The starting design was a 125-residue nanobody (VHH) that sat against a mainly helical face of an acylphosphatase from a Bacteroidota bacterium. Every structure and binding outcome described here was computed, and none was tested by experiment.

Target sequence: MSNNIEKKHVKIIVSGKVQGVGFRYQTYQEAIKLGIFGYVKNQLDRTVLIEVEGDAYKVDIFIEWCKHGTSFSRVDNIKIVDLPIENLDKFVIR

Starting nanobody: EVQLLESGGGLVQPGGSLRLSCAASGRTDTIRIMGWFRQAPGKGREFVATILWAIGSTYYGDSVKGRFTISRDNSKNTAYLQMNSLRAEDTAVYYCAAISPPTPEFVLPEKYDYWGQGTQVTVSS

Predicted starting complex, target first:
């Protein structure tokens, strides 16, 4: 596989049973595991907002992970918006 | 569980084309990555191509990039491998494989949970 230098930066809005179920912490753990950067936060409309930047294939795997969901959450839909590269260097829970 | 069934293999001349199919059945809603590997006699399984099931992103091994195309039809739970400009060194048993939780290590055959039984592709004049 030879596309390892391409970067991707996206905003992801996650709908479903995703607040109050440990989803932000699991998102943080997955981002650290993959080596991608950004943040995750709960929104007032009960969605979860995620911003991630990193190697494109790792960001794609992360998006696929979001759609898979977790044991205690239910992901009903995601909306993805491409963003310019900003060279983020950490991942935080907000 | 998930079952995978390959079809479309056969004998083809160099420069020819062939289209493989991999139909998934069972608990197909759990599949997140589907891919193709191949194994020539006396060699290990070589990564050929993969597709991320929900978002449709594709990745290819260097030896097939530009010649092979992986695609999917989610309504049929089926992945396809279009193989163009075939060469003698493409001769192998081609295996369809799938992973439930997504992983960036999708080029490693040991990460795949489900495998088909394989279909033979022979490129010979």
């Amino acid at each position: 596989m030879s596309n390892n230098i391409e970067k991707k930066h996206v905003k992801i809005i996650v709908s479903g049973k995703v607040q109050g179920v440990g989803f932000r912490y699991q998102t943080y753990q997955e981002a650290i595991k993959l080596g991608i950067f950004g943040y995750v936060k709960n929104q007032l409309d009960r969605t979860v907002l995620i911003e991630v930047e990193g190697d494109a294939y790792k960001v794609d795997i992360f998006i696929e992970w979001c759609k898979h969901g977790t044991s205690f959450s239910r992901v009903d839909n995601i909306k993805i918006v491409d963003l310019p590269i900003e060279n983020l260097d950490k991942f935080v829970i907000r | 569980e998930v079952q995978l069934l390959e079809s479309g293999g056969g004998l083809v001349q160099p420069g020819g084309s062939l289209r493989l199919s991999c139909a998934a059945s069972g608990r197909t809603d759990t599949i997140r990555i589907m891919g193709w590997f191949r194994q020539a006699p006396g060699k290990g399984r070589e990564f050929v191509a993969t597709i991320l099931w929900a978002i449709g992103s594709t990745y290819y091994g260097d030896s097939v990039k530009g010649r092979f195309t992986i695609s999917r039809d989610n309504s049929k739970n089926t992945a396809y491998l279009q193989m163009n400009s075939l060469r003698a060194e493409d001769t192998a048993v081609y295996y369809c494989a799938a992973i439930s939780p997504p992983t960036p290590e999708f080029v490693l055959p040991e990460k795949y949970d489900y495998w088909g039984q394989g279909t033979q592709v022979t490129v010979s004049s």

With each chain numbered sequentially, the site centred on the target's helical stretch from Tyr57 to His68. In the binder's CDR2, Ser57 and Tyr59 hydrogen-bonded to target Asp60, the backbone of Ala54 and Ile55 bonded to Glu64, and Leu52 lay against Asp60 and Ile61. From CDR3, Pro102, Pro104 and Phe106 covered a hydrophobic patch formed by the target's Leu34, Tyr57, Ile61 and Trp65, while Arg32 of CDR1 rested on Glu64 and His68. Each candidate was made from, and compared with, the best design so far, called the reference.

A54E made predicted binding much weaker. Binder Ala54 had lain against target Lys67 with its backbone bonded to Glu64, and the candidate could not be placed reliably. Glutamate might have paired with the lysine, but its bulk and its charge so close to Glu64 probably counted for more.

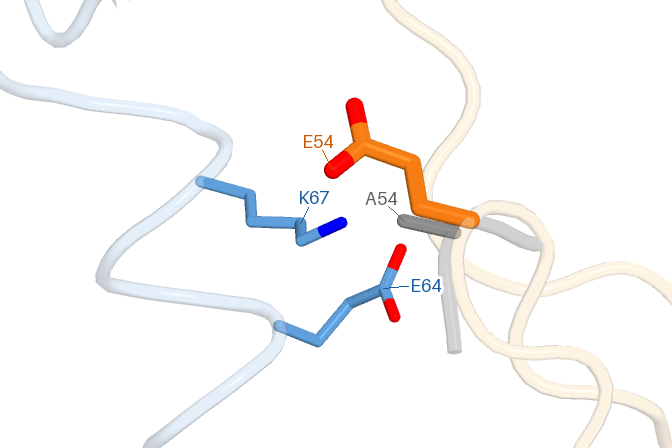
A54E laid onto the earlier pose near target Glu64 and Lys67, with the old side chain gray, the new one orange and target residues blue. In every panel, a dashed line is a polar contact in that particular model; the text follows the consensus of the predictions, so the two can differ.

L52K+S57H+Y59I was a far poorer predicted binder, with no dependable pose. It replaced the leucine on target Ile61 and both side chains that hydrogen-bonded to Asp60, so the loss could not be assigned to any one substitution.

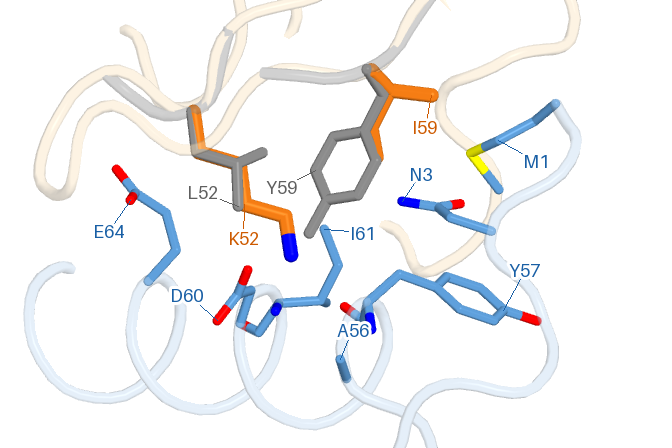
L52K and Y59I laid onto the earlier pose near target Tyr57, Asp60, Ile61 and Glu64.

With A54P+S100L+F106K, predicted binding was also much weaker, and the pose was uncertain. Proline removed the backbone NH at binder position 54, lysine put a charge where Phe106 had covered target Tyr57 and Ile61, and leucine enlarged a serine that only grazed His68. Their effects could not be separated.

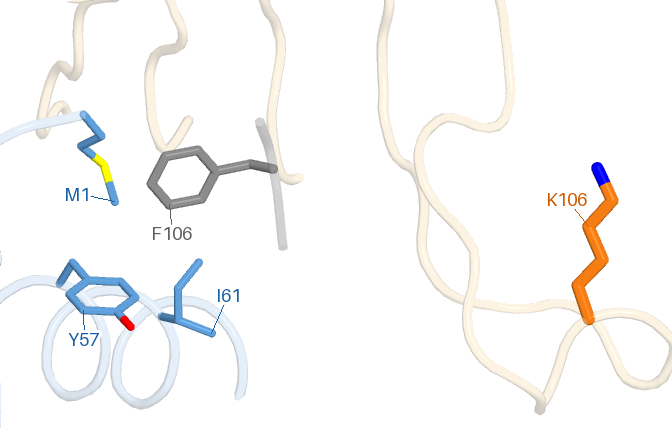
F106K laid onto the earlier pose near target Met1, Tyr57 and Ile61.

I55W gave a poorer predicted binder. Binder Ile55 had fitted among target Asp60, Ile63 and Lys67. Tryptophan kept Ile63 and the backbone bond to Glu64, but reached Ile80 in place of Asp60 and Lys67. New contacts elsewhere, including binder Leu52 and Trp53 with Glu64, did not compensate, suggesting that the compact side chain suited the helix better.

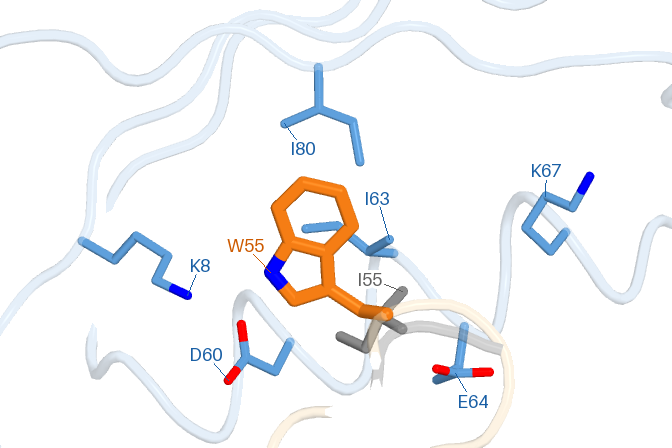
I55W with target Asp60, Ile63, Glu64, Lys67 and Ile80.

T103Y left predicted binding essentially unchanged. Threonine and tyrosine alike only brushed target Ile61, so the ring added no useful surface at this CDR3 position, and the substitution was not kept.

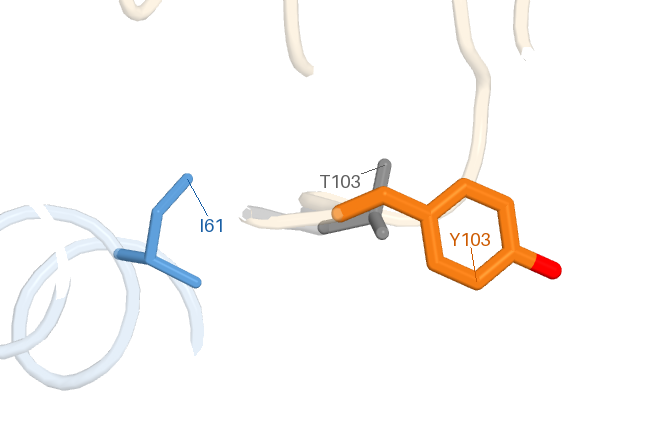
T103Y beside target Ile61.

Predicted binding was much weaker for Y59L. Binder Tyr59 had set its ring against target Tyr57 and hydrogen-bonded to Asp60, whereas the shorter leucine, lacking a hydroxyl, made no lasting contact. Binder Pro104 also lost its hold on Tyr57 and Ile61, which suggested that the tyrosine helped seat CDR3.

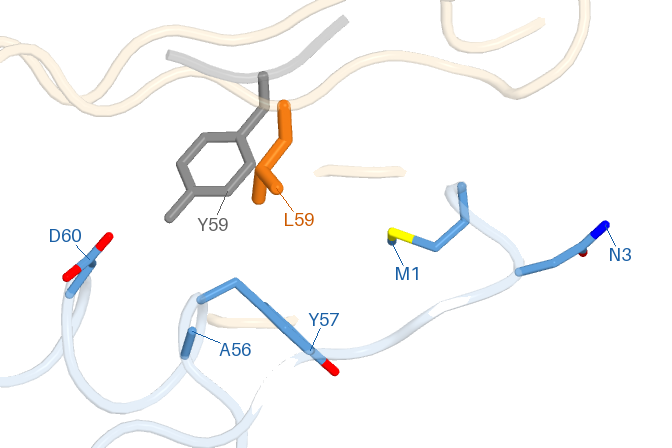
Y59L with target Ala56, Tyr57 and Asp60.

L52Y produced a far poorer predicted binder that lacked a trustworthy pose. Binder Leu52 lay against target Asp60 and Ile61 in the middle of the interface, where there may have been too little room for an aromatic ring.

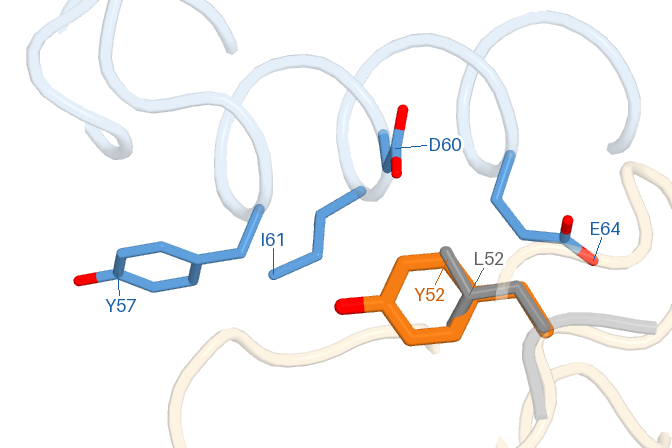
L52Y with target Tyr57, Asp60, Ile61 and Glu64.

S57K made predicted binding stronger. The binder's serine had hydrogen-bonded to target Asp60; lysine lay against that residue instead, and binder Leu52 gained contact with Glu64. A positive charge beside the aspartate plausibly outweighed the lost bond, although no salt bridge was identified. This candidate became the reference.

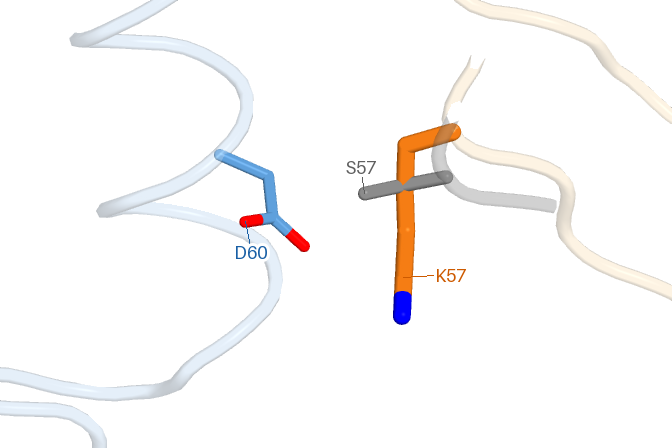
S57K beside target Asp60.

P104Y was a poorer predicted binder than this new reference. Binder Pro104 had nestled against target Leu34, Tyr57 and Ile61, and tyrosine exchanged Ile61 for Lys58. The larger side chain seemed to match the hydrophobic patch less well, and the loop may have missed proline's rigidity.

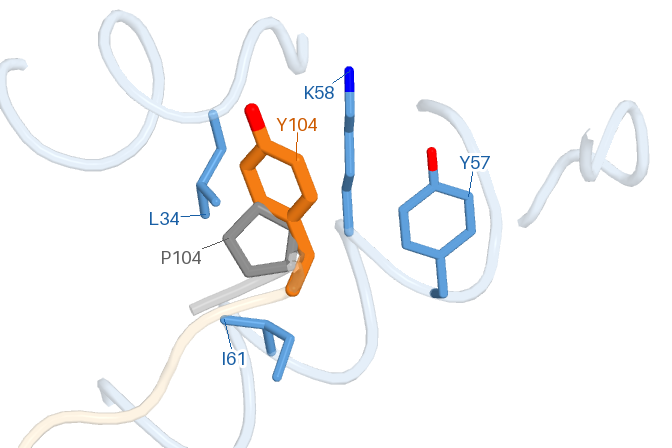
P104Y with target Leu34, Tyr57, Lys58 and Ile61.

For K57Y, predicted binding was weaker. The binder's new tyrosine still touched target Asp60, while binder Ile55 shifted its packing from Asp60 to Glu64. Since contact with the aspartate survived, the result supported the idea that lysine's charge had supplied its advantage.

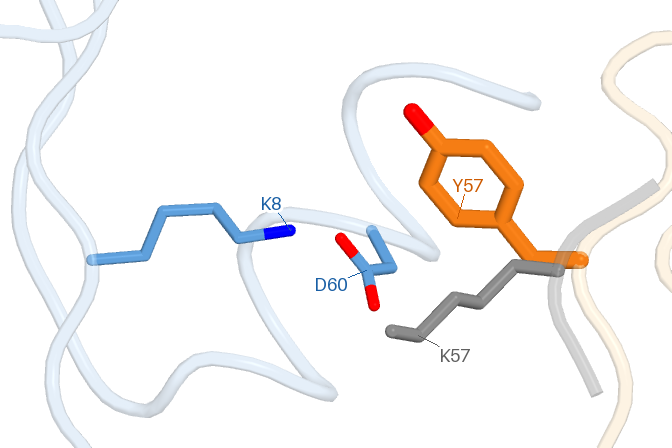
K57Y with target Lys8 and Asp60.

P104V likewise gave weaker predicted binding. Valine retained target Tyr57 and Ile61 but traded Leu34 for Lys58. Both a large and a small replacement had now strayed toward that lysine, pointing to proline's shape or backbone constraint as the useful property.

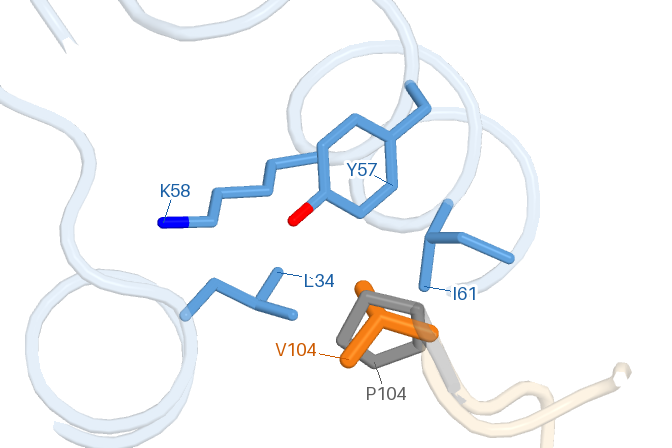
P104V with target Leu34, Tyr57, Lys58 and Ile61.

P101V yielded a better predicted binder and became the reference. Neither proline nor valine at this CDR3 position touched the target consistently, so the contacts did not explain the gain. An effect on the loop's conformation was one possibility.

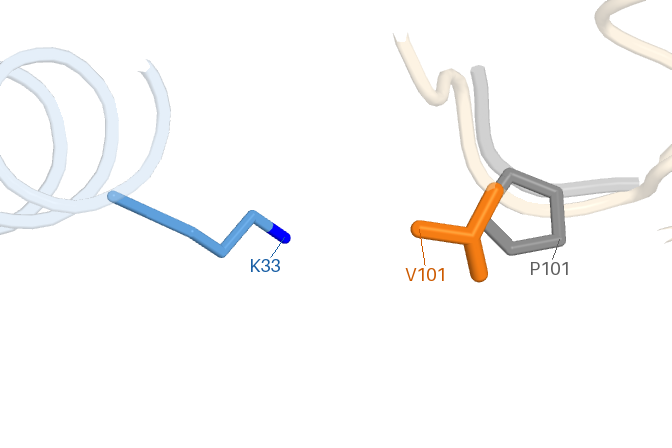
P101V near target Lys33.

Predicted binding was stronger again with P102L+V107T+L108K. Binder Pro102, which in the reference lay against only target Glu64, gave way to a leucine that also reached Ile61 and Trp65. Binder Thr107 just grazed Met1, and Lys108, like the leucine before it, stayed clear of the target. Elsewhere, binder Trp53 gained a backbone bond to Glu64 and Pro104 lost Ile61. Fuller hydrophobic coverage by Leu102 was a plausible contribution, but it was never isolated, and all three substitutions were carried forward.

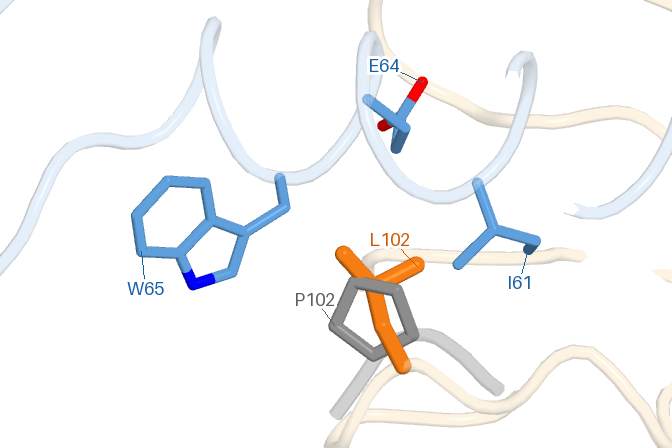
P102L with target Ile61, Glu64 and Trp65.

L52P was a much poorer predicted binder, with no reliable placement. Binder Leu52 by then spanned target Asp60, Ile61 and Glu64. Proline lacked that reach and may also have distorted the adjoining CDR2 backbone.

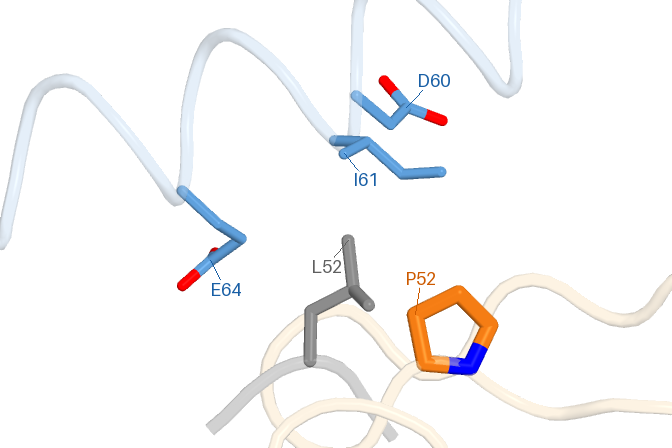
L52P with target Asp60, Ile61 and Glu64.

R32S+W53L+Y59N made predicted binding far weaker and left the pose unresolved. In the reference, binder Arg32 had hydrogen-bonded to target His68, the Trp53 backbone had bonded to Glu64, and Tyr59 had engaged Tyr57 and Asp60. Shortening Tyr59 had been costly before and might have sufficed here, so the other two substitutions could not be judged individually.

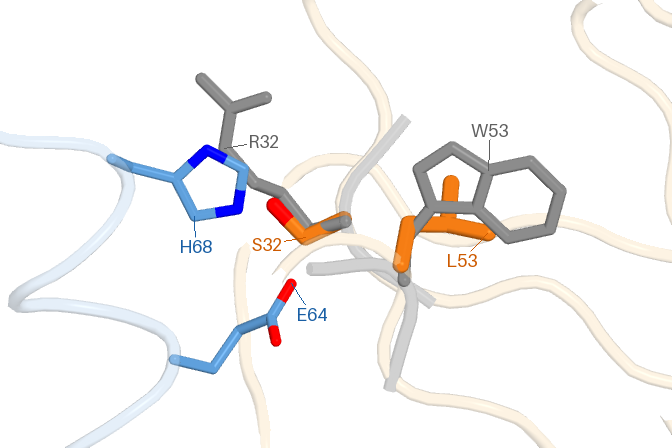
R32S and W53L with target Glu64 and His68.

With L52N, predicted binding was much weaker, and no convincing pose emerged. Asparagine is near leucine in size but polar, and probably made a poor partner for target Ile61. Together with the tyrosine and proline results, this suggested that binder position 52 required both leucine's shape and its hydrophobicity.

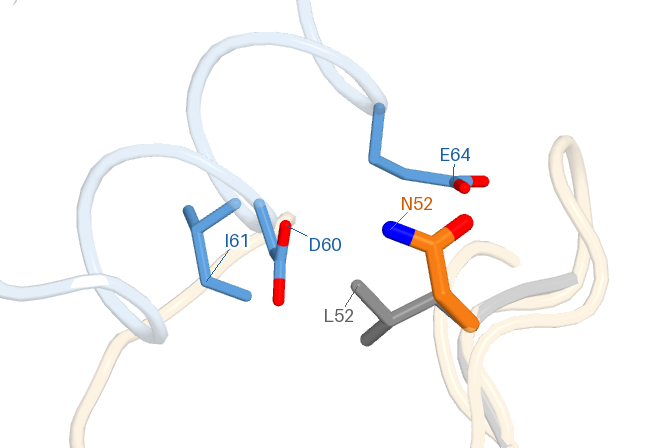
L52N laid onto the earlier pose near target Asp60, Ile61 and Glu64.

The best design overall carried S57K+P101V+P102L+V107T+L108K. It was a far better predicted binder than the starting nanobody, and its interface was modelled with confidence.

Final nanobody: EVQLLESGGGLVQPGGSLRLSCAASGRTDTIRIMGWFRQAPGKGREFVATILWAIGKTYYGDSVKGRFTISRDNSKNTAYLQMNSLRAEDTAVYYCAAISVLTPEFTKPEKYDYWGQGTQVTVSS

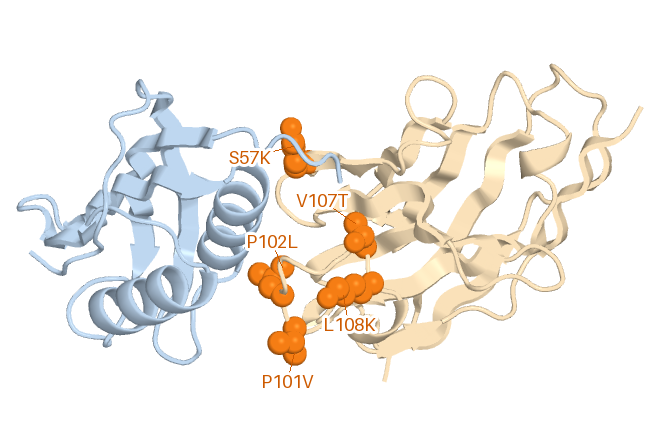
The final complex, with the target pale blue, the binder pale orange and the side chains that differ from the start as orange spheres.

Taken together, the predictions favored a binder that answered the target's acidic Asp60 and Glu64 while covering the hydrophobic patch beside them. In CDR2, this meant leucine at 52 against Ile61, a small residue at 54, a compact hydrophobic one at 55, and backbone at 53 to 55 able to bond to Glu64. Target Asp60 was best served by a positive side chain at binder position 57 and by tyrosine at 59, whose ring also met target Tyr57. In CDR3, the preferred arrangement had valine at 101 and proline at 104, along with Leu102 and Phe106 over the patch; these last two, like Arg32 at target His68, were never varied alone. The predictions disfavored polar, aromatic or proline replacements at 52, glutamate at 54, bulky aromatics at 55 or 57, and giving up the binder's Tyr59 or Pro104.